# Mutating a nanobody against the divalent-cation tolerance protein CutA

The starting design was a 118-residue nanobody modelled against CutA from Alphaproteobacteria, with all three CDRs and part of its framework touching the target.

Target sequence: MSYFLVYVTTSSEYEATNIAEVVVKGRQAACANILGKSTSIYNWEGELKTETETVLLLKTTTEKLDPLIKRLKQIHSYECPCIIALGIQQGNADFLNWIAKEVS

Starting nanobody: QVQLQESGGGLVQAGGSLRLSCAGSGRISSASAMAWFRQAPGKEREFVSSITTRYGFTVYRDSVKGRFTIARDNAANAVYLQMNSLKPEDTAVYYCAARRGGRPHYYWGQGTQVTVSS

Backbone model:
């Protein structure tokens, strides 16, 4: 069983909260952490932009990763949202088992 | 490029209702999300509500949840904000906004004034 931390940026804390509720209730993720405001710097139409985003962290399993990403794309306000999965190499076994039970 | 025009603002007594409309000069179905923001004098522009184009997922700021409803009408090329149980603190210029691409950037309308009297 492999586990994933999924990094998502959203346009606001309101969006992050609503997304988190949907994917946790739908059992695509076991839990969510919302880290508040972050500063995003990027080029857009030839100009350097600075904007505020909200970071959303989700925890899930290999089996639920594809369903989670699919659901996130359906409800995210961006056309091409940042949704990236980081493999968890090790951790507290009791917590990892809890993740698997919550998304099963 | 989408150009946006708001309408439906005005003066209303507390407890009353207004419906704001936002019409696009281009097809609003090409935006990934539509949103409403508001700005009171001397304050920063703040998020009110958004709706995604593809699946209609809605988001509300906490202070308007249960009172405001955002909806799209693709046939009319429009997005609406139904505002019920209005309070004096809802007084602001309301802006329609469209999001395109994968970044948080918005394209803005001109704004419509909403004034809620006690």
């Amino acid at each position: 069983m492999s586990y994933f931390l999924v990094y998502v940026t959203t346009s606001s804390e309101y969006e992050a909260t609503n997304i988190a509720e949907v994917v946790v209730k739908g059992r695509q993720a076991a839990c969510a952490n919302i880290l508040g405001k972050s500063t995003s710097i990027y080029n857009w139409e030839g100009e350097l932009k600075t904007e505020t985003e909200t970071v959303l962290l989700l925890k899930t399993t290999t089996e639920k990763l594809d369903p989670l990403i699919k659901r996130l794309k359906q409800i995210h306000s961006y056309e091409c949202p940042c949704i990236i999965a980081l493999g968890i190499q090790q951790g507290n076994a009791d917590f990892l088992n809890w993740i698997a039970k919550e998304v099963s | 490029q989408v150009q946006l025009q708001e309408s439906g603002g005005g003066l209303v007594q507390a407890g009353g209702s207004l419906r704001l409309s936002c019409a696009g000069s281009g097809r609003i179905s090409s935006a990934s999300a539509m949103a409403w923001f508001r700005q009171a004098p001397g304050k920063e522009r703040e998020f009110v509500s958004s709706i995604t184009t593809r699946y209609g997922f809605t988001v509300y700021r906490d202070s308007v949840k249960g009172r405001f409803t955002i909806a799209r009408d693709n046939a009319a090329n429009a997005v609406y904000l139904q505002m019920n149980s209005l309070k004096p603190e809802d007084t602001a210029v309301y802006y329609c906004a469209a999001r395109r691409g994968g970044r948080p950037h918005y394209y803005w309308g001109q704004g419509t004034q909403v004034t809620v009297s006690s």

Residues are numbered sequentially along each chain, without an antibody scheme. All structures and outcomes here are computed predictions, plausible but untested by experiment.

The nanobody's CDR2 and nearby framework covered a helical patch including the target's Tyr14, Asn18, Val22 and Ile75. CDR1 and the start of CDR3 met the target loop from Ser77 to Glu79, and the rest of CDR3 lay across strands carrying Tyr42, Trp44, Glu51 and Glu53. Each variant was built on and compared with the reference, meaning the best design up to that point. Mutated positions always belong to the nanobody.

## 1. Positions 55 and 100

With glycine in place of Tyr55 and lysine in place of Arg100, the variant ranked about level with the reference, which stayed. Tyr55 had rested against the target's Gln74, whereas glycine made no lasting contact. Lysine, like arginine, only grazed the target's Trp44, and it also brushed Glu79. The tyrosine contact therefore seemed dispensable.

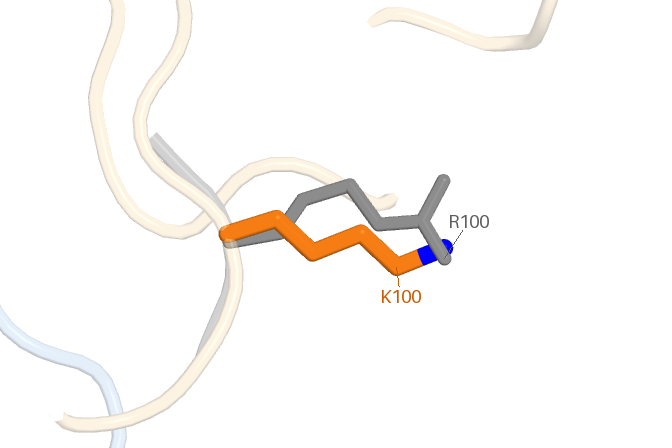
Lysine (orange) in place of Arg100 (gray), with no target residue near enough to draw in the blue used for the target in these close-ups. Here and below, any dashes link polar atoms that lie close in one sampled model; the text counts only contacts that most of the models share.

## 2. Positions 55 and 107

Arginine in place of Tyr55, together with lysine in place of Tyr107, was predicted to impair binding. The model could not place this variant reliably, so its contacts were unknown. Tyr107 had hydrogen-bonded to the target's Trp44 and Glu45, and a flexible lysine may be a poor substitute for a hydroxyl held on a rigid ring. The arginine could also have contributed.

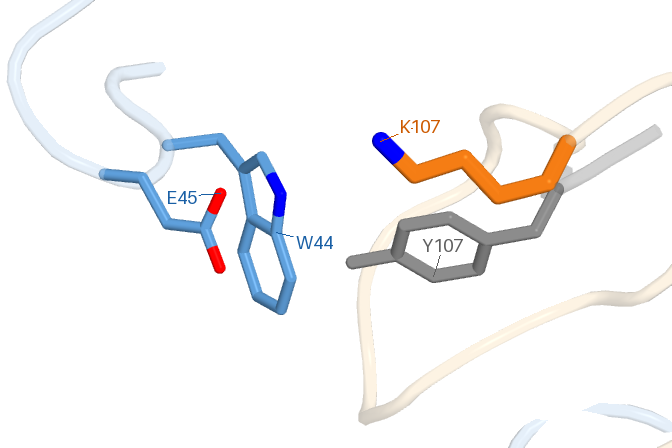
Lysine in place of Tyr107, with the target's Trp44 and Glu45.

## 3. Positions 32 and 33

Aspartate in place of Ser32 and arginine in place of Ala33 came out behind in the prediction, with no dependable binding position. Both original residues were small and sat against the target loop: Ser32 hydrogen-bonded to the backbone of Ser77 and touched Glu79, while Ala33 touched Ser77. Aspartate might have repelled Glu79, or arginine might have lacked room.

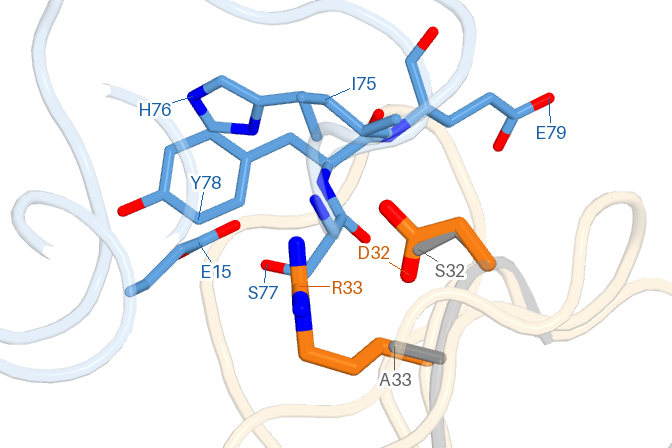
Aspartate in place of Ser32 and arginine in place of Ala33, laid onto the reference pose beside the target's Glu15 and Ile75 to Glu79.

## 4. Positions 55 and 101

The variant with proline in place of Tyr55 and glutamate in place of Gly101 ranked worse, and its placement was uncertain. Gly101 had used its backbone to hydrogen-bond with the target's Glu79, including a backbone-to-backbone bond. Adding a side chain could hinder so close an approach, although proline might equally have distorted CDR2.

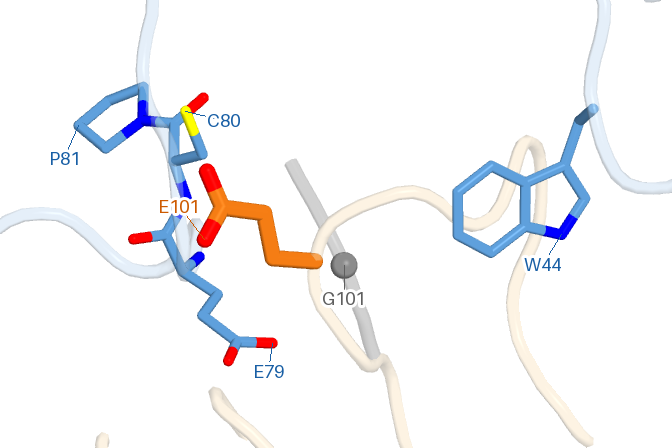
Glutamate in place of Gly101, laid onto the reference pose beside the target's Trp44, Glu79, Cys80 and Pro81.

## 5. Positions 103 and 105

With histidine in place of Arg103 and asparagine in place of His105, the modelled interface improved, and this variant became the reference. Arg103 had lain against the target's Tyr42 and Trp44 and formed a salt bridge with Glu53. Histidine kept the Tyr42 contact and hydrogen-bonded to Glu53 instead. At 105, where histidine had only leaned on Trp44, asparagine touched both aromatic residues and hydrogen-bonded to Tyr42.

Elsewhere, the nanobody's Arg99 gained a hydrogen bond to the target's Ser11, and its Pro104 lost contact with Tyr42. Compact polar side chains may suit this surface, whose rings offer both packing and hydrogen bonding, but neither mutation could be credited alone.

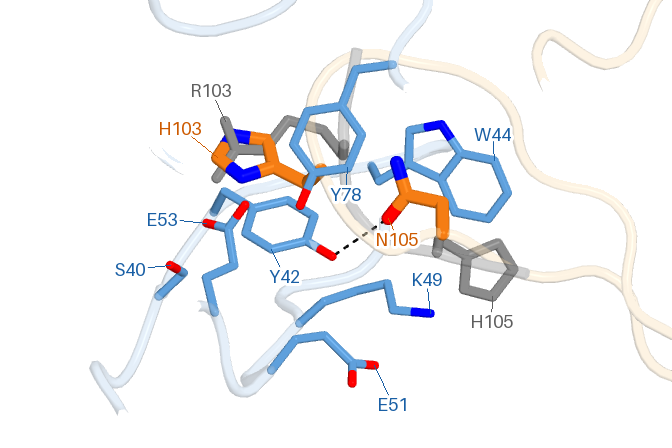
Histidine in place of Arg103 and asparagine in place of His105, with target residues including Tyr42, Trp44 and Glu53.

## 6. Positions 57 and 103

Methionine in place of Phe57, paired with valine in place of His103, was predicted to bind worse. No trustworthy complex emerged. Phe57 had covered the target's Asn18, Val22 and Ile75, a partly hydrophobic patch that may prefer a broad ring to a flexible chain. Valine also had no way to reproduce histidine's hydrogen bond to the target's Glu53.

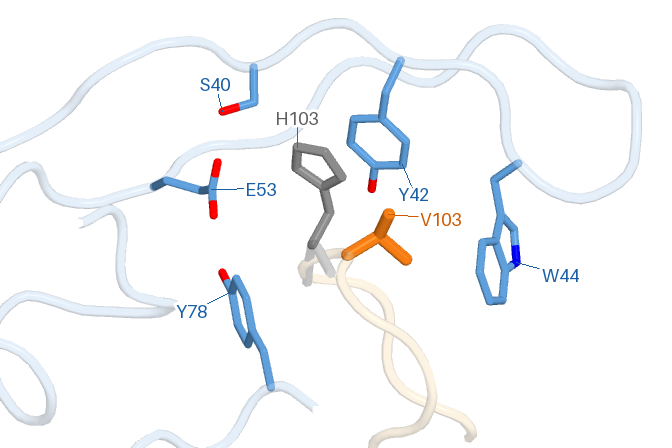
Valine in place of His103, with the target's Ser40, Tyr42, Trp44, Glu53 and Tyr78.

## 7. Positions 101 and 102

Aspartate in place of Gly101 and proline in place of Gly102 ranked far worse, and the model found no convincing fit. Gly102 had only skimmed the target's Glu53, Tyr78 and Cys80. Replacing both glycines restricted the shapes available to CDR3, which could have broken the backbone bonding between position 101 and the target's Glu79.

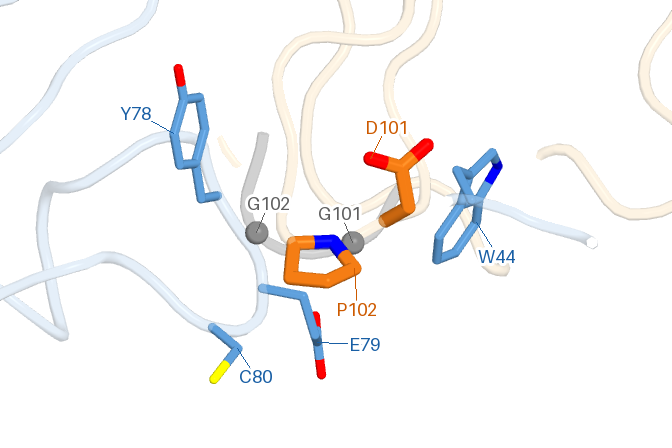
Aspartate in place of Gly101 and proline in place of Gly102, with the target's Trp44, Tyr78, Glu79 and Cys80.

## 8. Positions 32 and 102

The modelled interface deteriorated with tyrosine in place of Ser32 and serine in place of Gly102. The new serine settled against the target's Cys80, but tyrosine held no stable contact, giving up Ser32's interactions with the target's Ser77 and Glu79. The nanobody's Val59 also lost touch with the target's Glu15. One possible reading is that a large ring could not fit where Ser32 had sat.

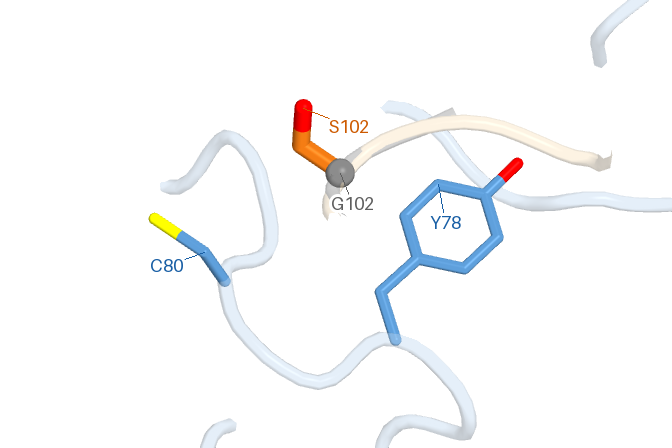
Serine in place of Gly102, with the target's Tyr78 and Cys80.

## 9. Positions 57 and 102

Combining methionine in place of Phe57 with leucine in place of Gly102 put the variant far behind in the prediction. Its position on the target was unresolved. The ring over the target's Val22 and Ile75 was gone again, and a branched side chain near the target's Cys80 may have added strain.

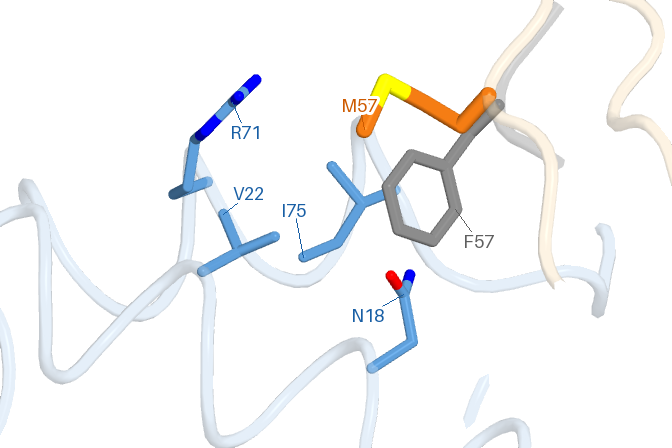
Methionine in place of Phe57, with the target's Asn18, Val22, Arg71 and Ile75.

## 10. Positions 57 and 105

Leucine in place of Phe57 and tyrosine in place of Asn105 were predicted to impair binding severely, leaving no reliable model of the complex. Leucine is hydrophobic but offers less surface than phenylalanine to the target's helices. Tyrosine may have been too large for the spot where asparagine touched the target's Trp44 and hydrogen-bonded to Tyr42.

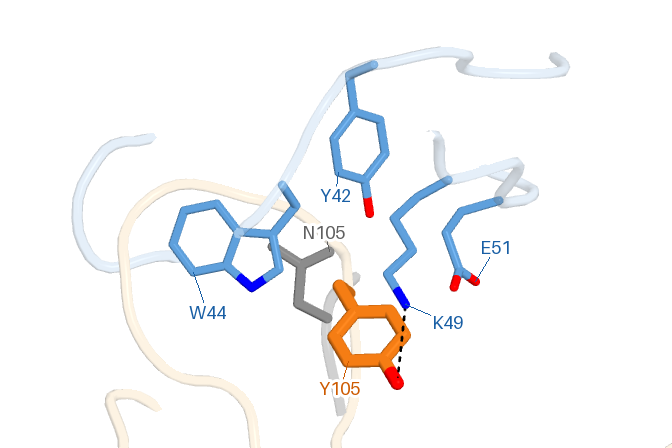
Tyrosine in place of Asn105, with the target's Tyr42, Trp44, Lys49 and Glu51.

## 11. Positions 101 and 102

With glutamine in place of Gly101 and phenylalanine in place of Gly102, the nanobody was predicted to bind much worse and could not be docked with confidence. Glutamine is neutral, so repulsion from the target's Glu79 could not explain this result. Crowding or lost backbone freedom seemed more likely.

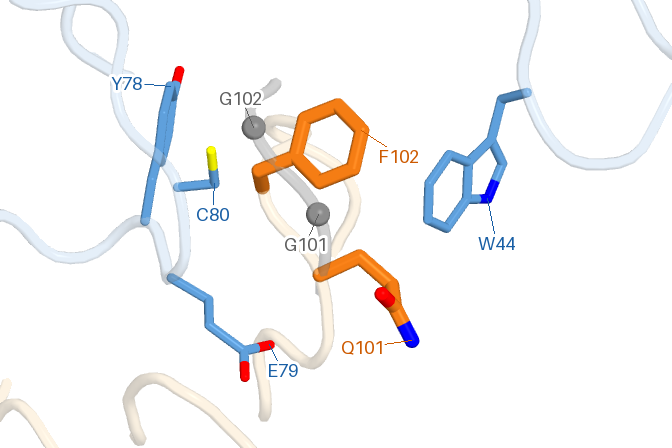
Glutamine in place of Gly101 and phenylalanine in place of Gly102, with the target's Trp44, Tyr78, Glu79 and Cys80.

## 12. Positions 32 and 101

Arginine in place of Ser32 plus lysine in place of Gly101 ranked far worse, again without a credible placement. Both original residues had contacted the target's Glu79, so positive charges might look complementary. However, their hydrogen bonds had involved backbone atoms at close range, and long side chains probably obstructed that approach.

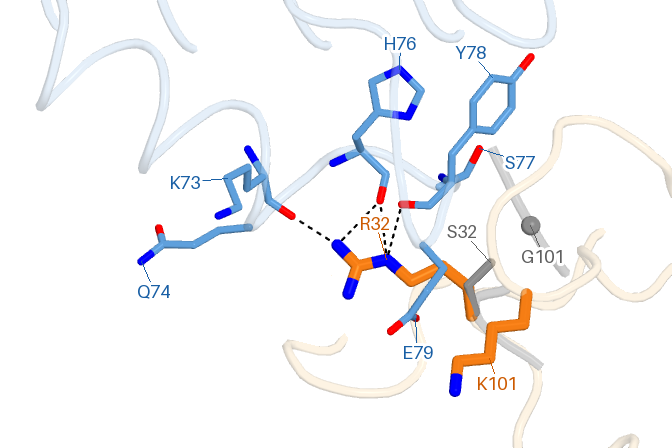
Arginine in place of Ser32 and lysine in place of Gly101, with the target's Lys73, Gln74 and His76 to Glu79.

## 13. Positions 32 and 99

Glycine in place of Ser32 and leucine in place of Arg99 came out far ahead in the prediction, and this variant became the reference. Glycine surrendered the serine's hydrogen bond and only brushed the target's Ser77 to Glu79. Leucine kept arginine's packing against the target's Ser77 and Tyr78, without its hydrogen bonds to Ser11 and Ser77.

Meanwhile, the nanobody's Ala33 gained a backbone-to-backbone hydrogen bond with Ser77, and its Tyr107 regained one with the target's Trp44. Its Thr52 and Val59 lost contact with the target's Ser77 and Glu15, respectively. The two smaller residues may have let the backbones settle together, though their separate effects were unknown.

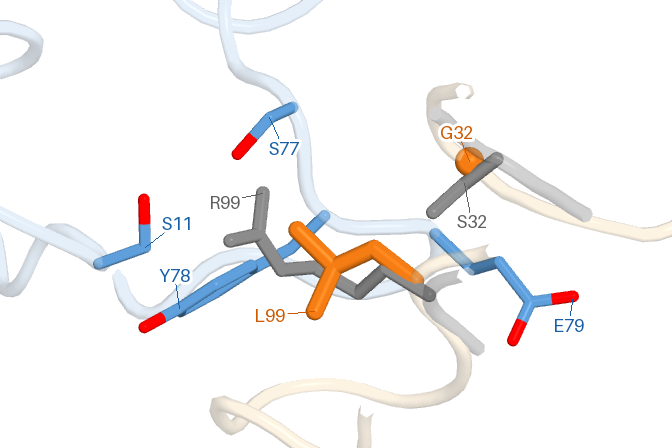
Leucine in place of Arg99 and glycine in place of Ser32, with the target's Ser11, Ser77, Tyr78 and Glu79.

## 14. Positions 103 and 105

Proline in place of His103 and histidine in place of Asn105 were predicted to impair binding. Proline preserved contact with the target's Tyr42. Histidine, like asparagine in this reference, touched the target's Trp44 and hydrogen-bonded to Lys49, but it no longer engaged Tyr42.

The effects spread along CDR3. Gly101 lost a backbone bond to the target's Cys80, and Tyr107 lost its bond to Trp44. The nanobody's Pro104 traded contact with the target's Glu51 for Tyr78 and a backbone hydrogen bond to Tyr42. The losses apparently outweighed the gains.

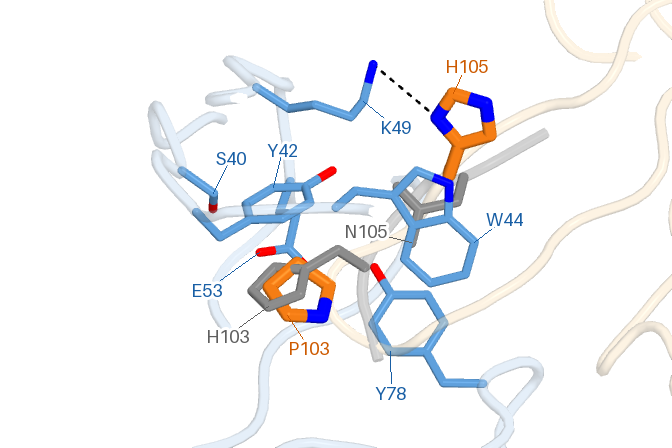
Histidine in place of Asn105 and proline in place of His103, with target residues including Tyr42, Trp44 and Lys49.

## 15. Positions 105 and 107

The modelled interface deteriorated sharply with proline in place of Asn105 and asparagine in place of Tyr107, and no clear binding mode remained. Proline could not supply asparagine's hydrogen bonds to the target's Tyr42 and Lys49. Asparagine at 107 was probably too short to reach the target's Trp44 and Glu45.

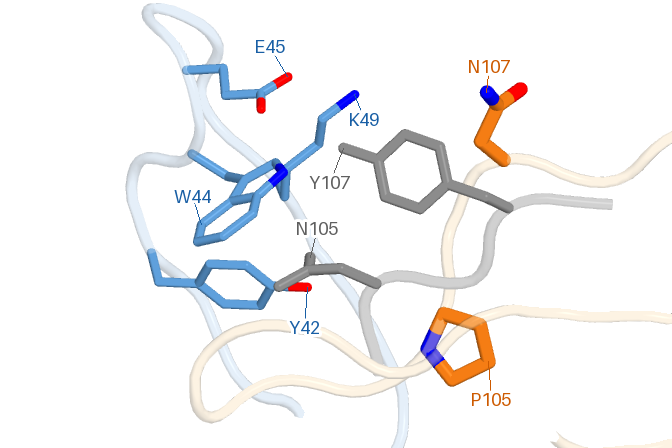
Proline in place of Asn105 and asparagine in place of Tyr107, with the target's Tyr42, Trp44, Glu45 and Lys49.

## 16. Positions 55 and 102

Leucine in place of Tyr55 and arginine in place of Gly102 left the prediction essentially unchanged, so the reference stayed. Leucine maintained contact with the target's Gln74, and arginine lay against the target's Cys80. Position 102 could evidently hold a large, flexible residue here, so size alone did not explain the earlier setbacks involving it.

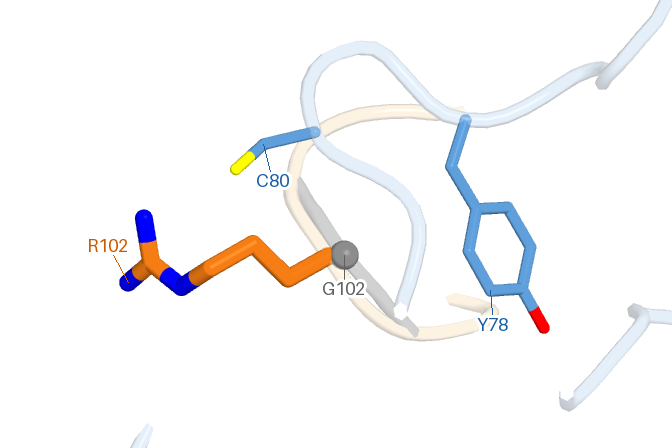
Arginine in place of Gly102, with the target's Tyr78 and Cys80.

## The best design and what the target wants

Variant 13 was the best overall, ranking far better than the start with a confidently predicted interface. It carried glycine in place of Ser32, leucine in place of Arg99, histidine in place of Arg103 and asparagine in place of His105.

Final nanobody: QVQLQESGGGLVQAGGSLRLSCAGSGRISSAGAMAWFRQAPGKEREFVSSITTRYGFTVYRDSVKGRFTIARDNAANAVYLQMNSLKPEDTAVYYCAALRGGHPNYYWGQGTQVTVSS

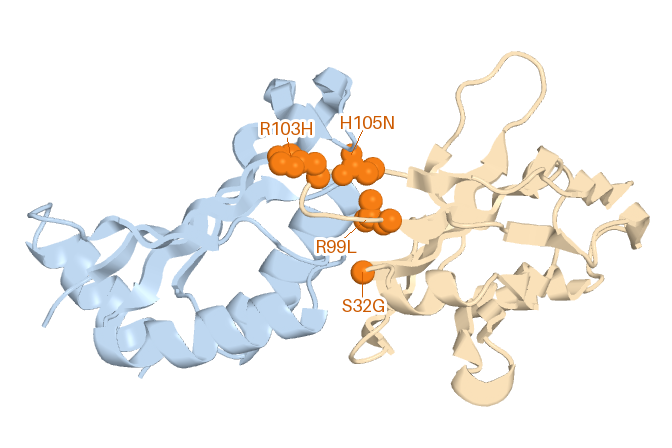
The final complex, with the target pale blue, the nanobody pale orange and the side chains that differ from the start shown as orange spheres.

Because mutations came in pairs, preferences at single positions remain inferences. Along the target's Ser77 to Cys80 loop, the predictions favored close backbone pairing through the nanobody's Ala33 and Gly101, supported by glycine at 32 and hydrophobic leucine at 99. The nanobody's Arg100 also formed a salt bridge with the target's Glu79 in the final model.

Around the target's Tyr42 and Trp44, they favored histidine at 103, a compact hydrogen-bonding asparagine at 105 and tyrosine's long reach at 107. On the helices, they favored aromatic Phe57 against the target's Val22 and Ile75, while the nanobody's Phe47, Val59 and Arg61, never varied, surrounded the target's Tyr14. Positions 55 and 102 tolerated some substitutions.

The predictions argued against any side chain at 101, bulk or charge at 32, new prolines in CDR3, and replacing the aromatic rings at 57 and 107.